User: The target is a DUF721 domain-containing protein from unclassified Acidobacteriota.

Target sequence: MVPIQHFAGSVLAELVRRQPASKERTSFAWSLAVGPALARVTTVELDQGVLAVRAKDRRWIPEIERARDVVLQKMQQLLGRDEVKKIKTRH

Starting nanobody sequence: EVQLVESGGGLVKPGGSLRLSCAASGFTFSDYIRAWFRQAPGKEREFVSAISLNGSALYADSVKGRFTISRDNAKNSLYLQMNSLRAEDTAVYYCAAMKQVRGDDYNTGALVWGQGTLVTVSS

A model of the two together, with the target as the first chain:
């Protein structure tokens, strides 16, 4: 039995996946994957499977890198496994 | 205890505008991903727009460029500005709140629906 909380998250993932590829879709997915605090201090671009993450301040880069694998998995769940292959961080 | 109440629906001519509001009570709306859905008679409920916790907005293709989602965290409210309305926009519009829960799985959130507000676009 899927808990009601899992049902709500499935709706969000399906919503995002059904949207056409766009910068807005990528940004929305990113905010879901990392939460509002990191989303406010980062921007993202997706190009040919590479998610480029730019932090406003280099002090955020270690936190992003520690979470890299988990965040990559979340982005793949939201956008599609073949749509995001790796994450690169920069200042 | 937890409620979402939509308002601002009504009858409007094609090309007109309406502004929908959704007021939340019994919880802090700003902790939720907030969205608008709509349902025309005899059809399935469909996504219209959503706004994330950091303000990133997502729109269905059919409304992109015509509708604008916004929020006012101080008033615990969500809005949908609808411009250039068309007959096919006629529907009951629902406000929804989806809680993003900490952890590895964003699927552990709650989903709350409002009662709906009717928008009729007709000559």
């Amino acid at each position: 039995m899927v808990p009601i909380q899992h049902f709500a998250g499935s709706v969000l993932a399906e919503l995002v996946r059904r949207q056409p590829a766009s910068k807005e879709r990528t940004s929305f997915a990113w905010s879901l994957a990392v939460g509002p605090a990191l989303a406010r201090v980062t921007t993202v671009e997706l190009d040919q499977g590479v998610l480029a993450v730019r932090a406003k301040d280099r002090r955020w880069i270690p936190e992003i890198e520690r979470a890299r694998d988990v965040v990559l998995q979340k982005m793949q769940q939201l956008l599609g496994r073949d749509e995001v292959k790796k994450i690169k961080t920069r200042h | 205890e937890v409620q979402l109440v939509e308002s601002g629906g009504g009858l409007v001519k094609p090309g007109g505008s309406l502004r929908l509001s959704c007021a939340a009570s019994g919880f802090t709306f700003s902790d939720y991903i907030r969205a608008w859905f709509r349902q025309a008679p005899g059809k399935e409920r469909e996504f219209v727009s959503a706004i994330s916790l950091n303000g990133s907005a997502l729109y269905a293709d059919s409304v992109k460029g015509r509708f604008t989602i916004s929020r006012d965290n101080a008033k615990n409210s969500l809005y949908l500005q609808m411009n250039s309305l068309r007959a096919e926009d006629t529907a009951v519009y629902y406000c929804a709140a989806m809680k993003q829960v900490r952890g590895d799985d964003y699927n552990t959130g709650a989903l709350v629906w409002g009662q709906g507000t009717l928008v009729t676009v007709s000559s």

All structures and effects on binding here are computed with a model rather than measured. What does S52Y+N54L+G109L+A110I do to the binder?

Model: This mutant ranks worse than the start. Originally, S52 in CDR2 rests against target F28, N54 and G109 only graze the target, and A110 makes no lasting contact. The mutant cannot be placed reliably, so its contacts cannot explain the loss.

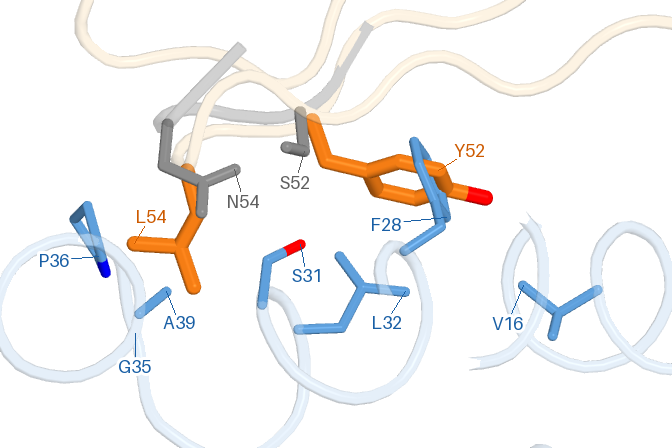
S52Y and N54L overlaid on the earlier pose near target F28 and A39, with old side chains gray, new ones orange and target residues blue. Only one of the repeated predictions is pictured each time, with dashes for its possible hydrogen bonds; the text goes by what most predictions agree on, which may be fewer bonds.

User: What about S52R+G103S?

Model: The predicted effect is negative. In the parent sequence, S52 lies against target F28, and the backbone of G103 in CDR3 hydrogen-bonds to target K74. Either larger residue might disturb its surroundings, but the mutant's binding position is too uncertain to tell.

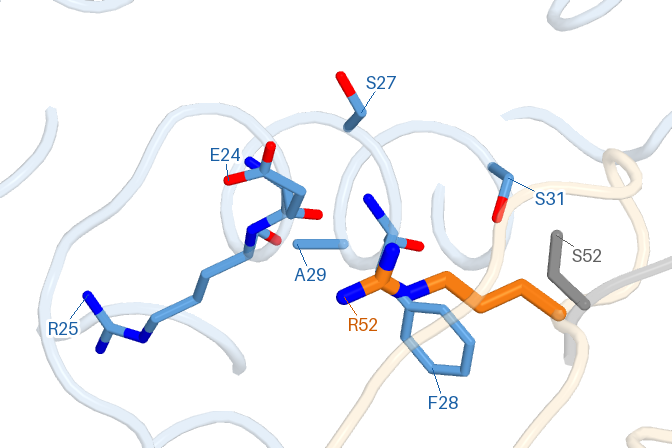
S52R overlaid on the earlier pose near target S27, F28 and S31.

User: How does L111D in CDR3 fare?

Model: It brings a large predicted gain and becomes the parent sequence. Leucine only brushes target A8, whereas aspartate packs against target H6 and F7 and hydrogen-bonds to H6 and the F7 backbone. The binder shifts, bringing its A35 and F37 onto F7 and bonding its N54 to the backbone of target S27, while giving up contacts with target K74. Anchoring the target's N-terminal loop appears to outweigh that cost.

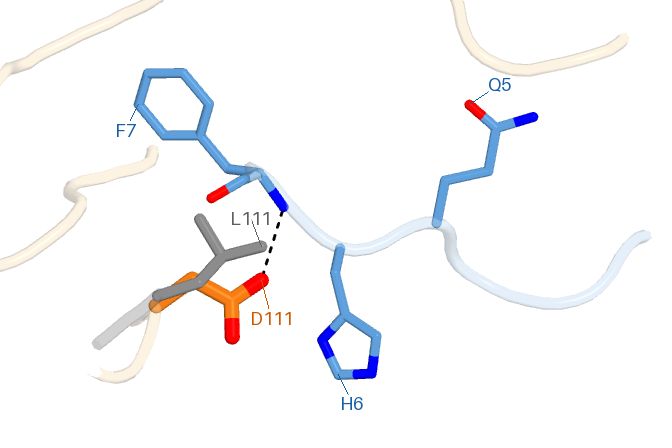
L111D beside target Q5, H6 and F7.

User: And A96M, at the base of CDR3?

Model: The modelled interface deteriorates sharply. Alanine sits against target F7, and with methionine no dependable pose emerges. A longer side chain plausibly takes up room that the aromatic ring needs.

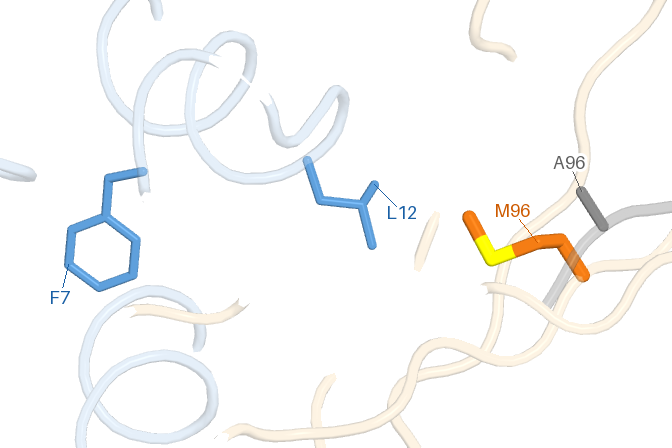
A96M with target F7 and L12.

User: What happens with N54R+S56G+M98A+Q100F?

Model: It ranks far worse. In CDR2, N54 and S56 lose their hydrogen bonds to target S27, and the arginine bonds to the backbone of target A39 and R40 instead. In CDR3, A98 keeps only target F7, while F100 trades glutamine's bonds to the target backbone for packing on L12 and L32. Binder D111 also loses its bond to target H6. With these changes combined, no single mutation can take the blame.

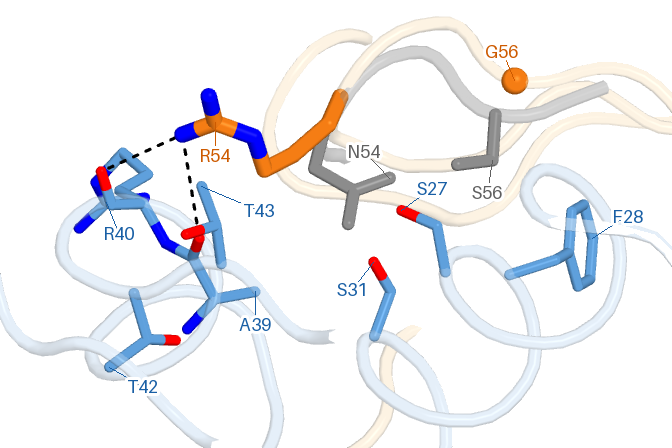
N54R and S56G near target S27, F28, A39 and R40.

User: What does M98A do alone?

Model: The predicted effect is neutral, and the parent sequence keeps methionine. M98 reaches target F7, A8, G9 and L12, while alanine touches only F7. The extra packing seems dispensable, so this mutation alone is unlikely to explain the previous loss.

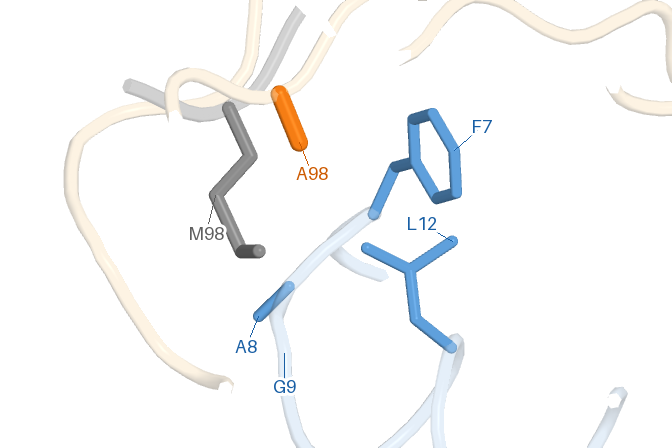
M98A with target F7, A8, G9 and L12.

User: How about L53K in CDR2?

Model: It is predicted to destabilize the complex strongly. Lysine still meets target P36, as leucine does, but the binder moves. Although its S52 gains a hydrogen bond to target S31, its D31 loses a salt bridge with target R40 and its N54 loses the bonds to target S27. A positive charge near R40 may be the cause.

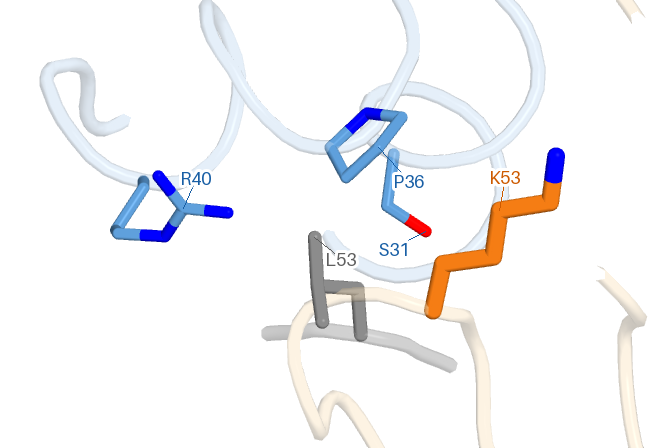
L53K near target S31, P36 and R40.

User: And A57T, in the same loop?

Model: The modelled interface improves, and A57T is carried forward. Both alanine and threonine merely skim target E24 and F28. Binder Y106 picks up packing against target A13 elsewhere, but the local contacts offer no clear explanation.

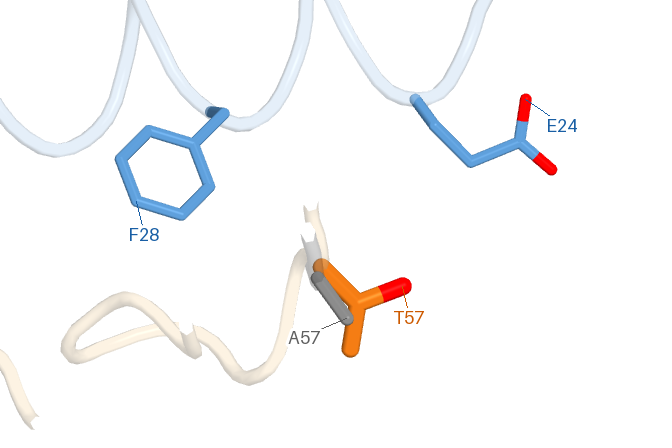
A57T beside target E24 and F28.

User: What comes of I33V+T108S?

Model: A large predicted loss. I33 in CDR1 spans target F7 and L12, but the shorter valine reaches only L12. In CDR3, serine gives up threonine's contact with target G9. The binder shifts, gaining contacts with target Q19, R25 and S31 while its A35 and F37 come off F7. A loosened grip on that ring is a likely cause, though neither mutation is isolated.

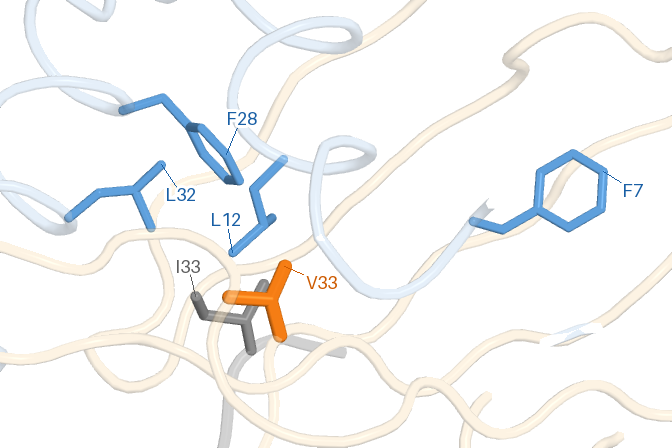
I33V among target F7, L12, F28 and L32.

User: What about S30T+L53T?

Model: This mutant ranks better and becomes the parent sequence. The mutated positions keep their partners: residue 30 in CDR1 grazes target R40, and residue 53 rests on target P36. Around them, binder D31 gains packing on P36, S52 hydrogen-bonds to target S31, and the T57 backbone bonds to target E24. The smaller residue at 53 may let CDR2 settle, but the two mutations are not separated here.

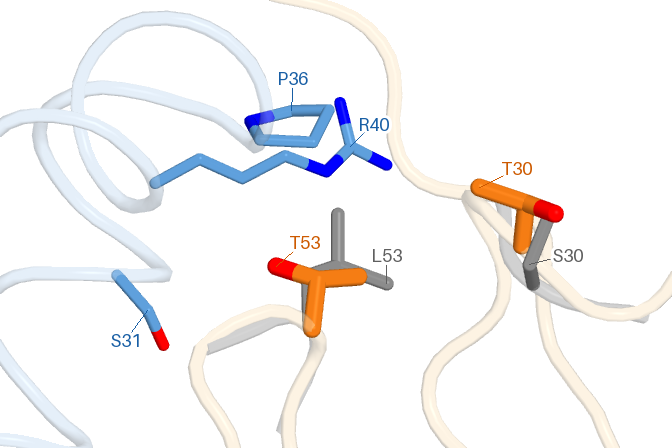
L53T and S30T with target S31, P36 and R40.

User: How does Y106L in CDR3 compare?

Model: It ranks about the same and is not kept. Tyrosine lies against target G9, A13 and L78. Leucine retains L78 and makes a backbone-to-backbone hydrogen bond with G9, suggesting that the ring is not essential.

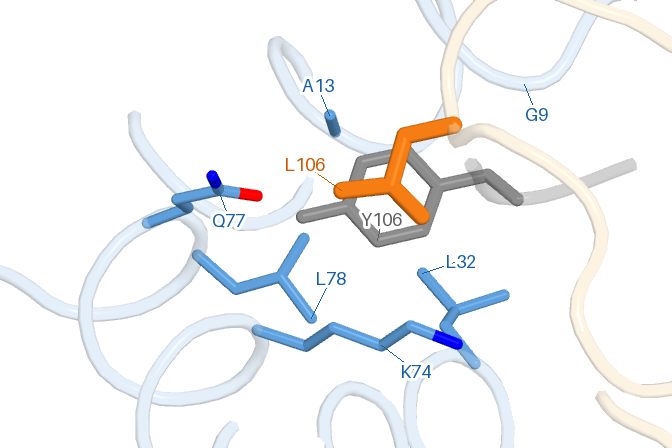
Y106L near target G9, A13 and L78.

User: And Y59H in CDR2?

Model: The modelled interface is essentially unchanged, so Y59 stays. Both residues hydrogen-bond to target Q19 through their own backbone, which probably explains why the side chain swap matters little.

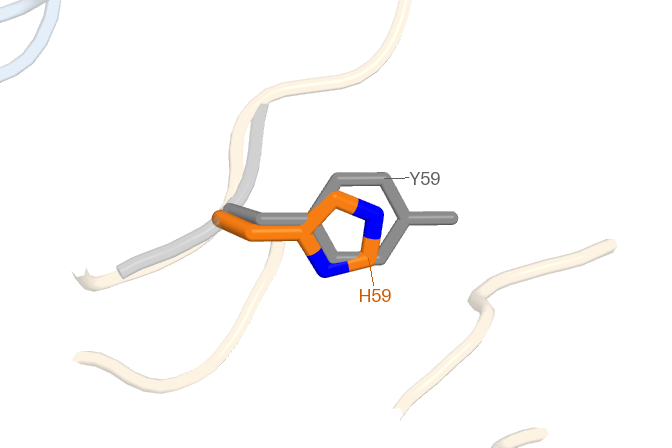
Y59H, with no target residue close enough to be drawn.

User: What does S56I do?

Model: The predicted effect is strongly negative. Isoleucine still contacts target S27 and F28 but lacks the hydroxyl that bonds to S27. Its CDR2 neighbours suffer too: S52 loses its bond to target S31, T53 leaves target P36, and N54 loses its bond to the S27 backbone. A small polar residue here seems to help seat the whole loop.

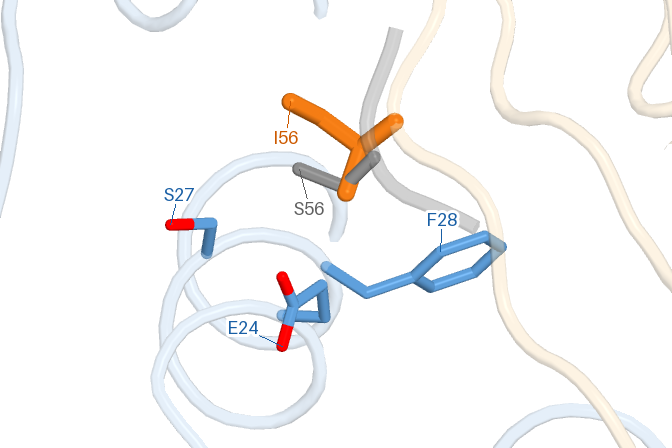
S56I beside target E24, S27 and F28.

User: What happens with T30S+R34M+Q100F+R102F?

Model: It is predicted to stabilize the complex, and all four mutations enter the parent sequence. In CDR3, R102 has only glancing contacts, whereas F102 packs against target K74, Q77 and L78. F100 gives up glutamine's bonds to the backbone of target S31 and L32, and lies on G9 and L32. In CDR1, the restored S30 bonds through its backbone to target R40, M34 loses arginine's faint touch on target F7, and I33 gains target L32. The rings plausibly help by covering nonpolar surface, though the gain belongs to the set.

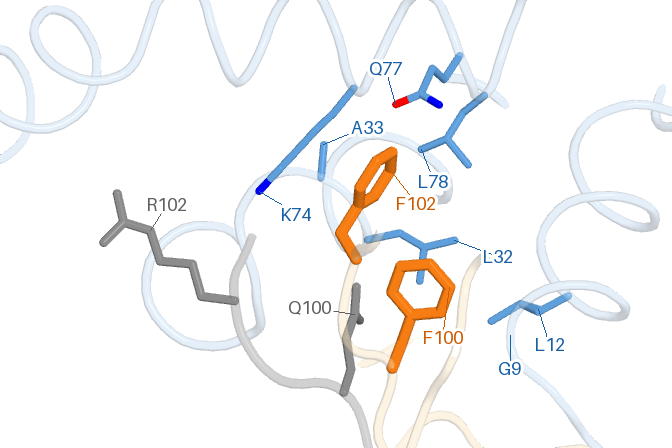
R102F and Q100F with target G9, L32, K74, Q77 and L78.

User: How about A96F+M98F+F102E+Y106E, all in CDR3?

Model: The mutant ranks far worse. Residues 96 and 98 both leave target F7, with F96 moving to target V11 and L12, and F98 lying on L12 and L32. The pose shifts, and binder A35 and F37 lose F7 as well. E102 abandons the patch around target L78, and residue 106 has no stable contact before or after. Crowding around F7 and lost packing at 102 could both contribute.

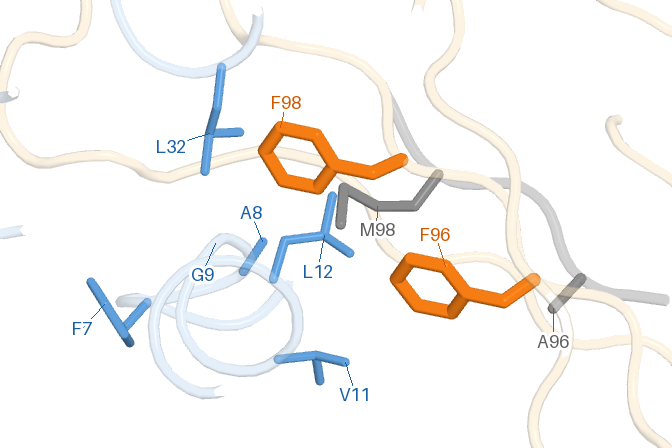
M98F and A96F near target F7, V11, L12 and L32.

User: What about Y106N?

Model: There is no appreciable predicted change, and tyrosine stays. In this parent sequence Y106 has no persistent target contact, and asparagine only brushes target S10. As with Y106L, the position appears tolerant.

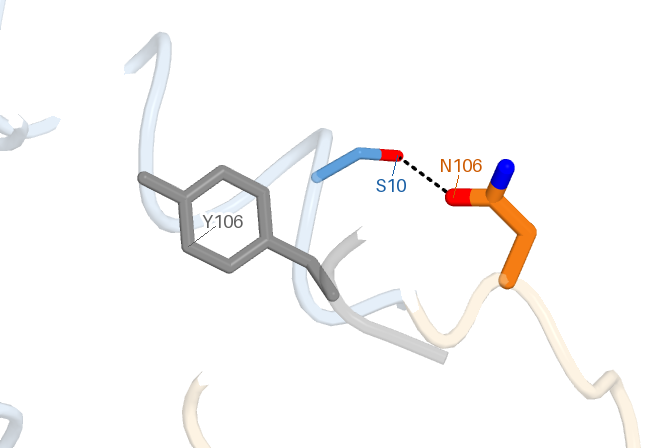
Y106N beside target S10.

User: And F102S?

Model: That gives a predicted loss. Serine holds none of phenylalanine's contacts with target K74, Q77 and L78, and binder F100 also slips off target G9. This single mutation supports a role for the ring, which probably covers the leucine and the nonpolar stems of the lysine and glutamine.

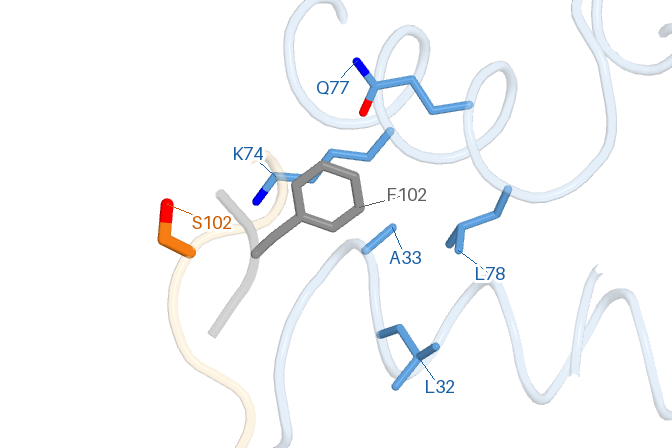
F102S with target K74, Q77 and L78.

User: What does T53S+N54R+L58Y+A96V do?

Model: The modelled interface deteriorates greatly. In the parent sequence, T53 touches target P36, N54 bonds to target S27, L58 nestles among target L15, V16, Q19 and F28, and A96 meets target F7. The mutant has no trustworthy pose, so lost hydrogen bonds at 54 and crowding at 58 or 96 remain only possibilities.

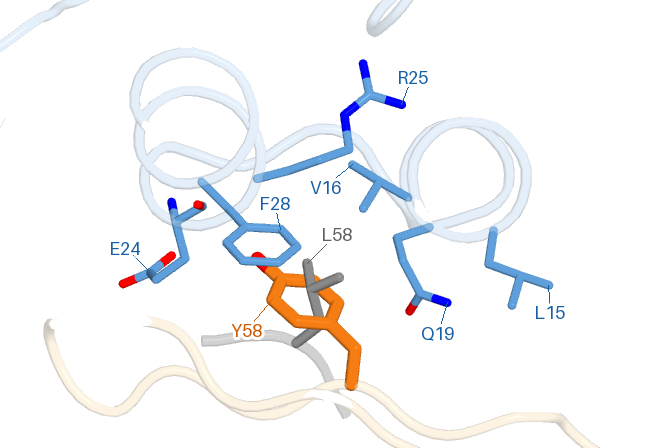
L58Y among target L15, V16, Q19 and F28.

User: How does F100V fare?

Model: It ranks worse. Phenylalanine packs against target G9 and L32, while valine only skims target L32, G35 and P36. Binder F102 also loses target Q77. Being hydrophobic seems insufficient here without the reach of a larger side chain.

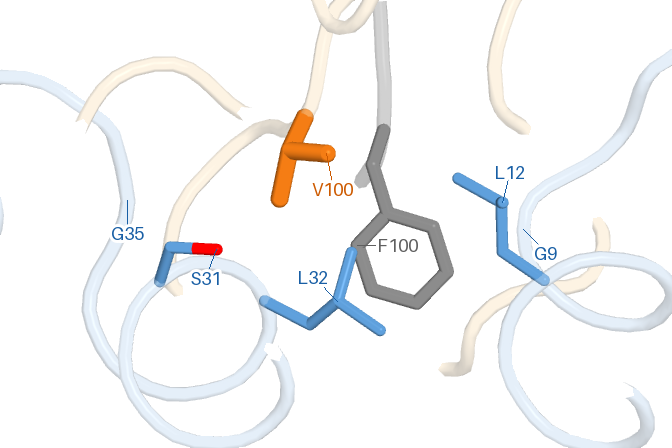
F100V near target G9, L32 and G35.

User: Which design ranks best overall, and what does this target want from a binder?

Model: The best carries R34M+L53T+A57T+Q100F+R102F+L111D, with position 30 back at serine. It ranks far better than the start, and its interface is predicted with confidence.

Final sequence: EVQLVESGGGLVKPGGSLRLSCAASGFTFSDYIMAWFRQAPGKEREFVSAISTNGSTLYADSVKGRFTISRDNAKNSLYLQMNSLRAEDTAVYYCAAMKFVFGDDYNTGADVWGQGTLVTVSS

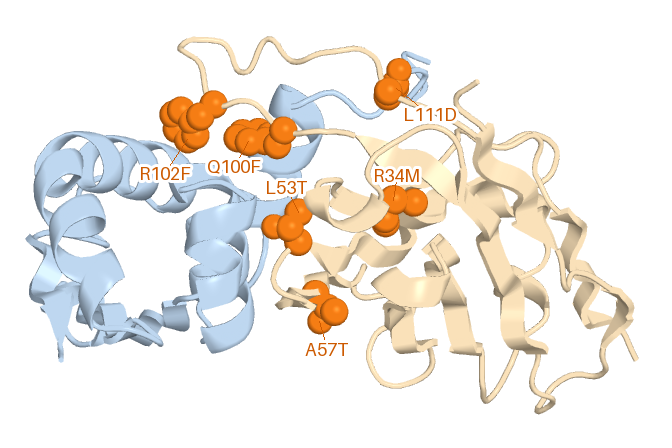
The whole final complex, with the target pale blue, the binder pale orange and side chains that differ from the start as orange spheres.

The predictions favor a snug enclosure for target F7, built from binder I33, A35, F37, A96 and W113, with a small side chain at 96. Beside it, they favor aspartate at 111, hydrogen-bonding to target H6 and the F7 backbone.

In CDR2, they favor compact polar residues: S52, N54 and S56 bond to target S27 or S31, and T53 rests on target P36. Binder L58 adds hydrophobic packing between target L15 and F28, while D31 in CDR1 pairs with target R40. In CDR3, large nonpolar side chains are preferred, with F100 on target L32 and F102 against target K74, Q77 and L78. Binder positions 59, 98 and 106 tolerate the single mutations tried.

The predictions disfavor bulk at 96, lysine at 53, isoleucine at 56 and small replacements at 100 or 102. Combinations that enlarge residue 52, replace N54 or pull the binder off target F7 also rank worse.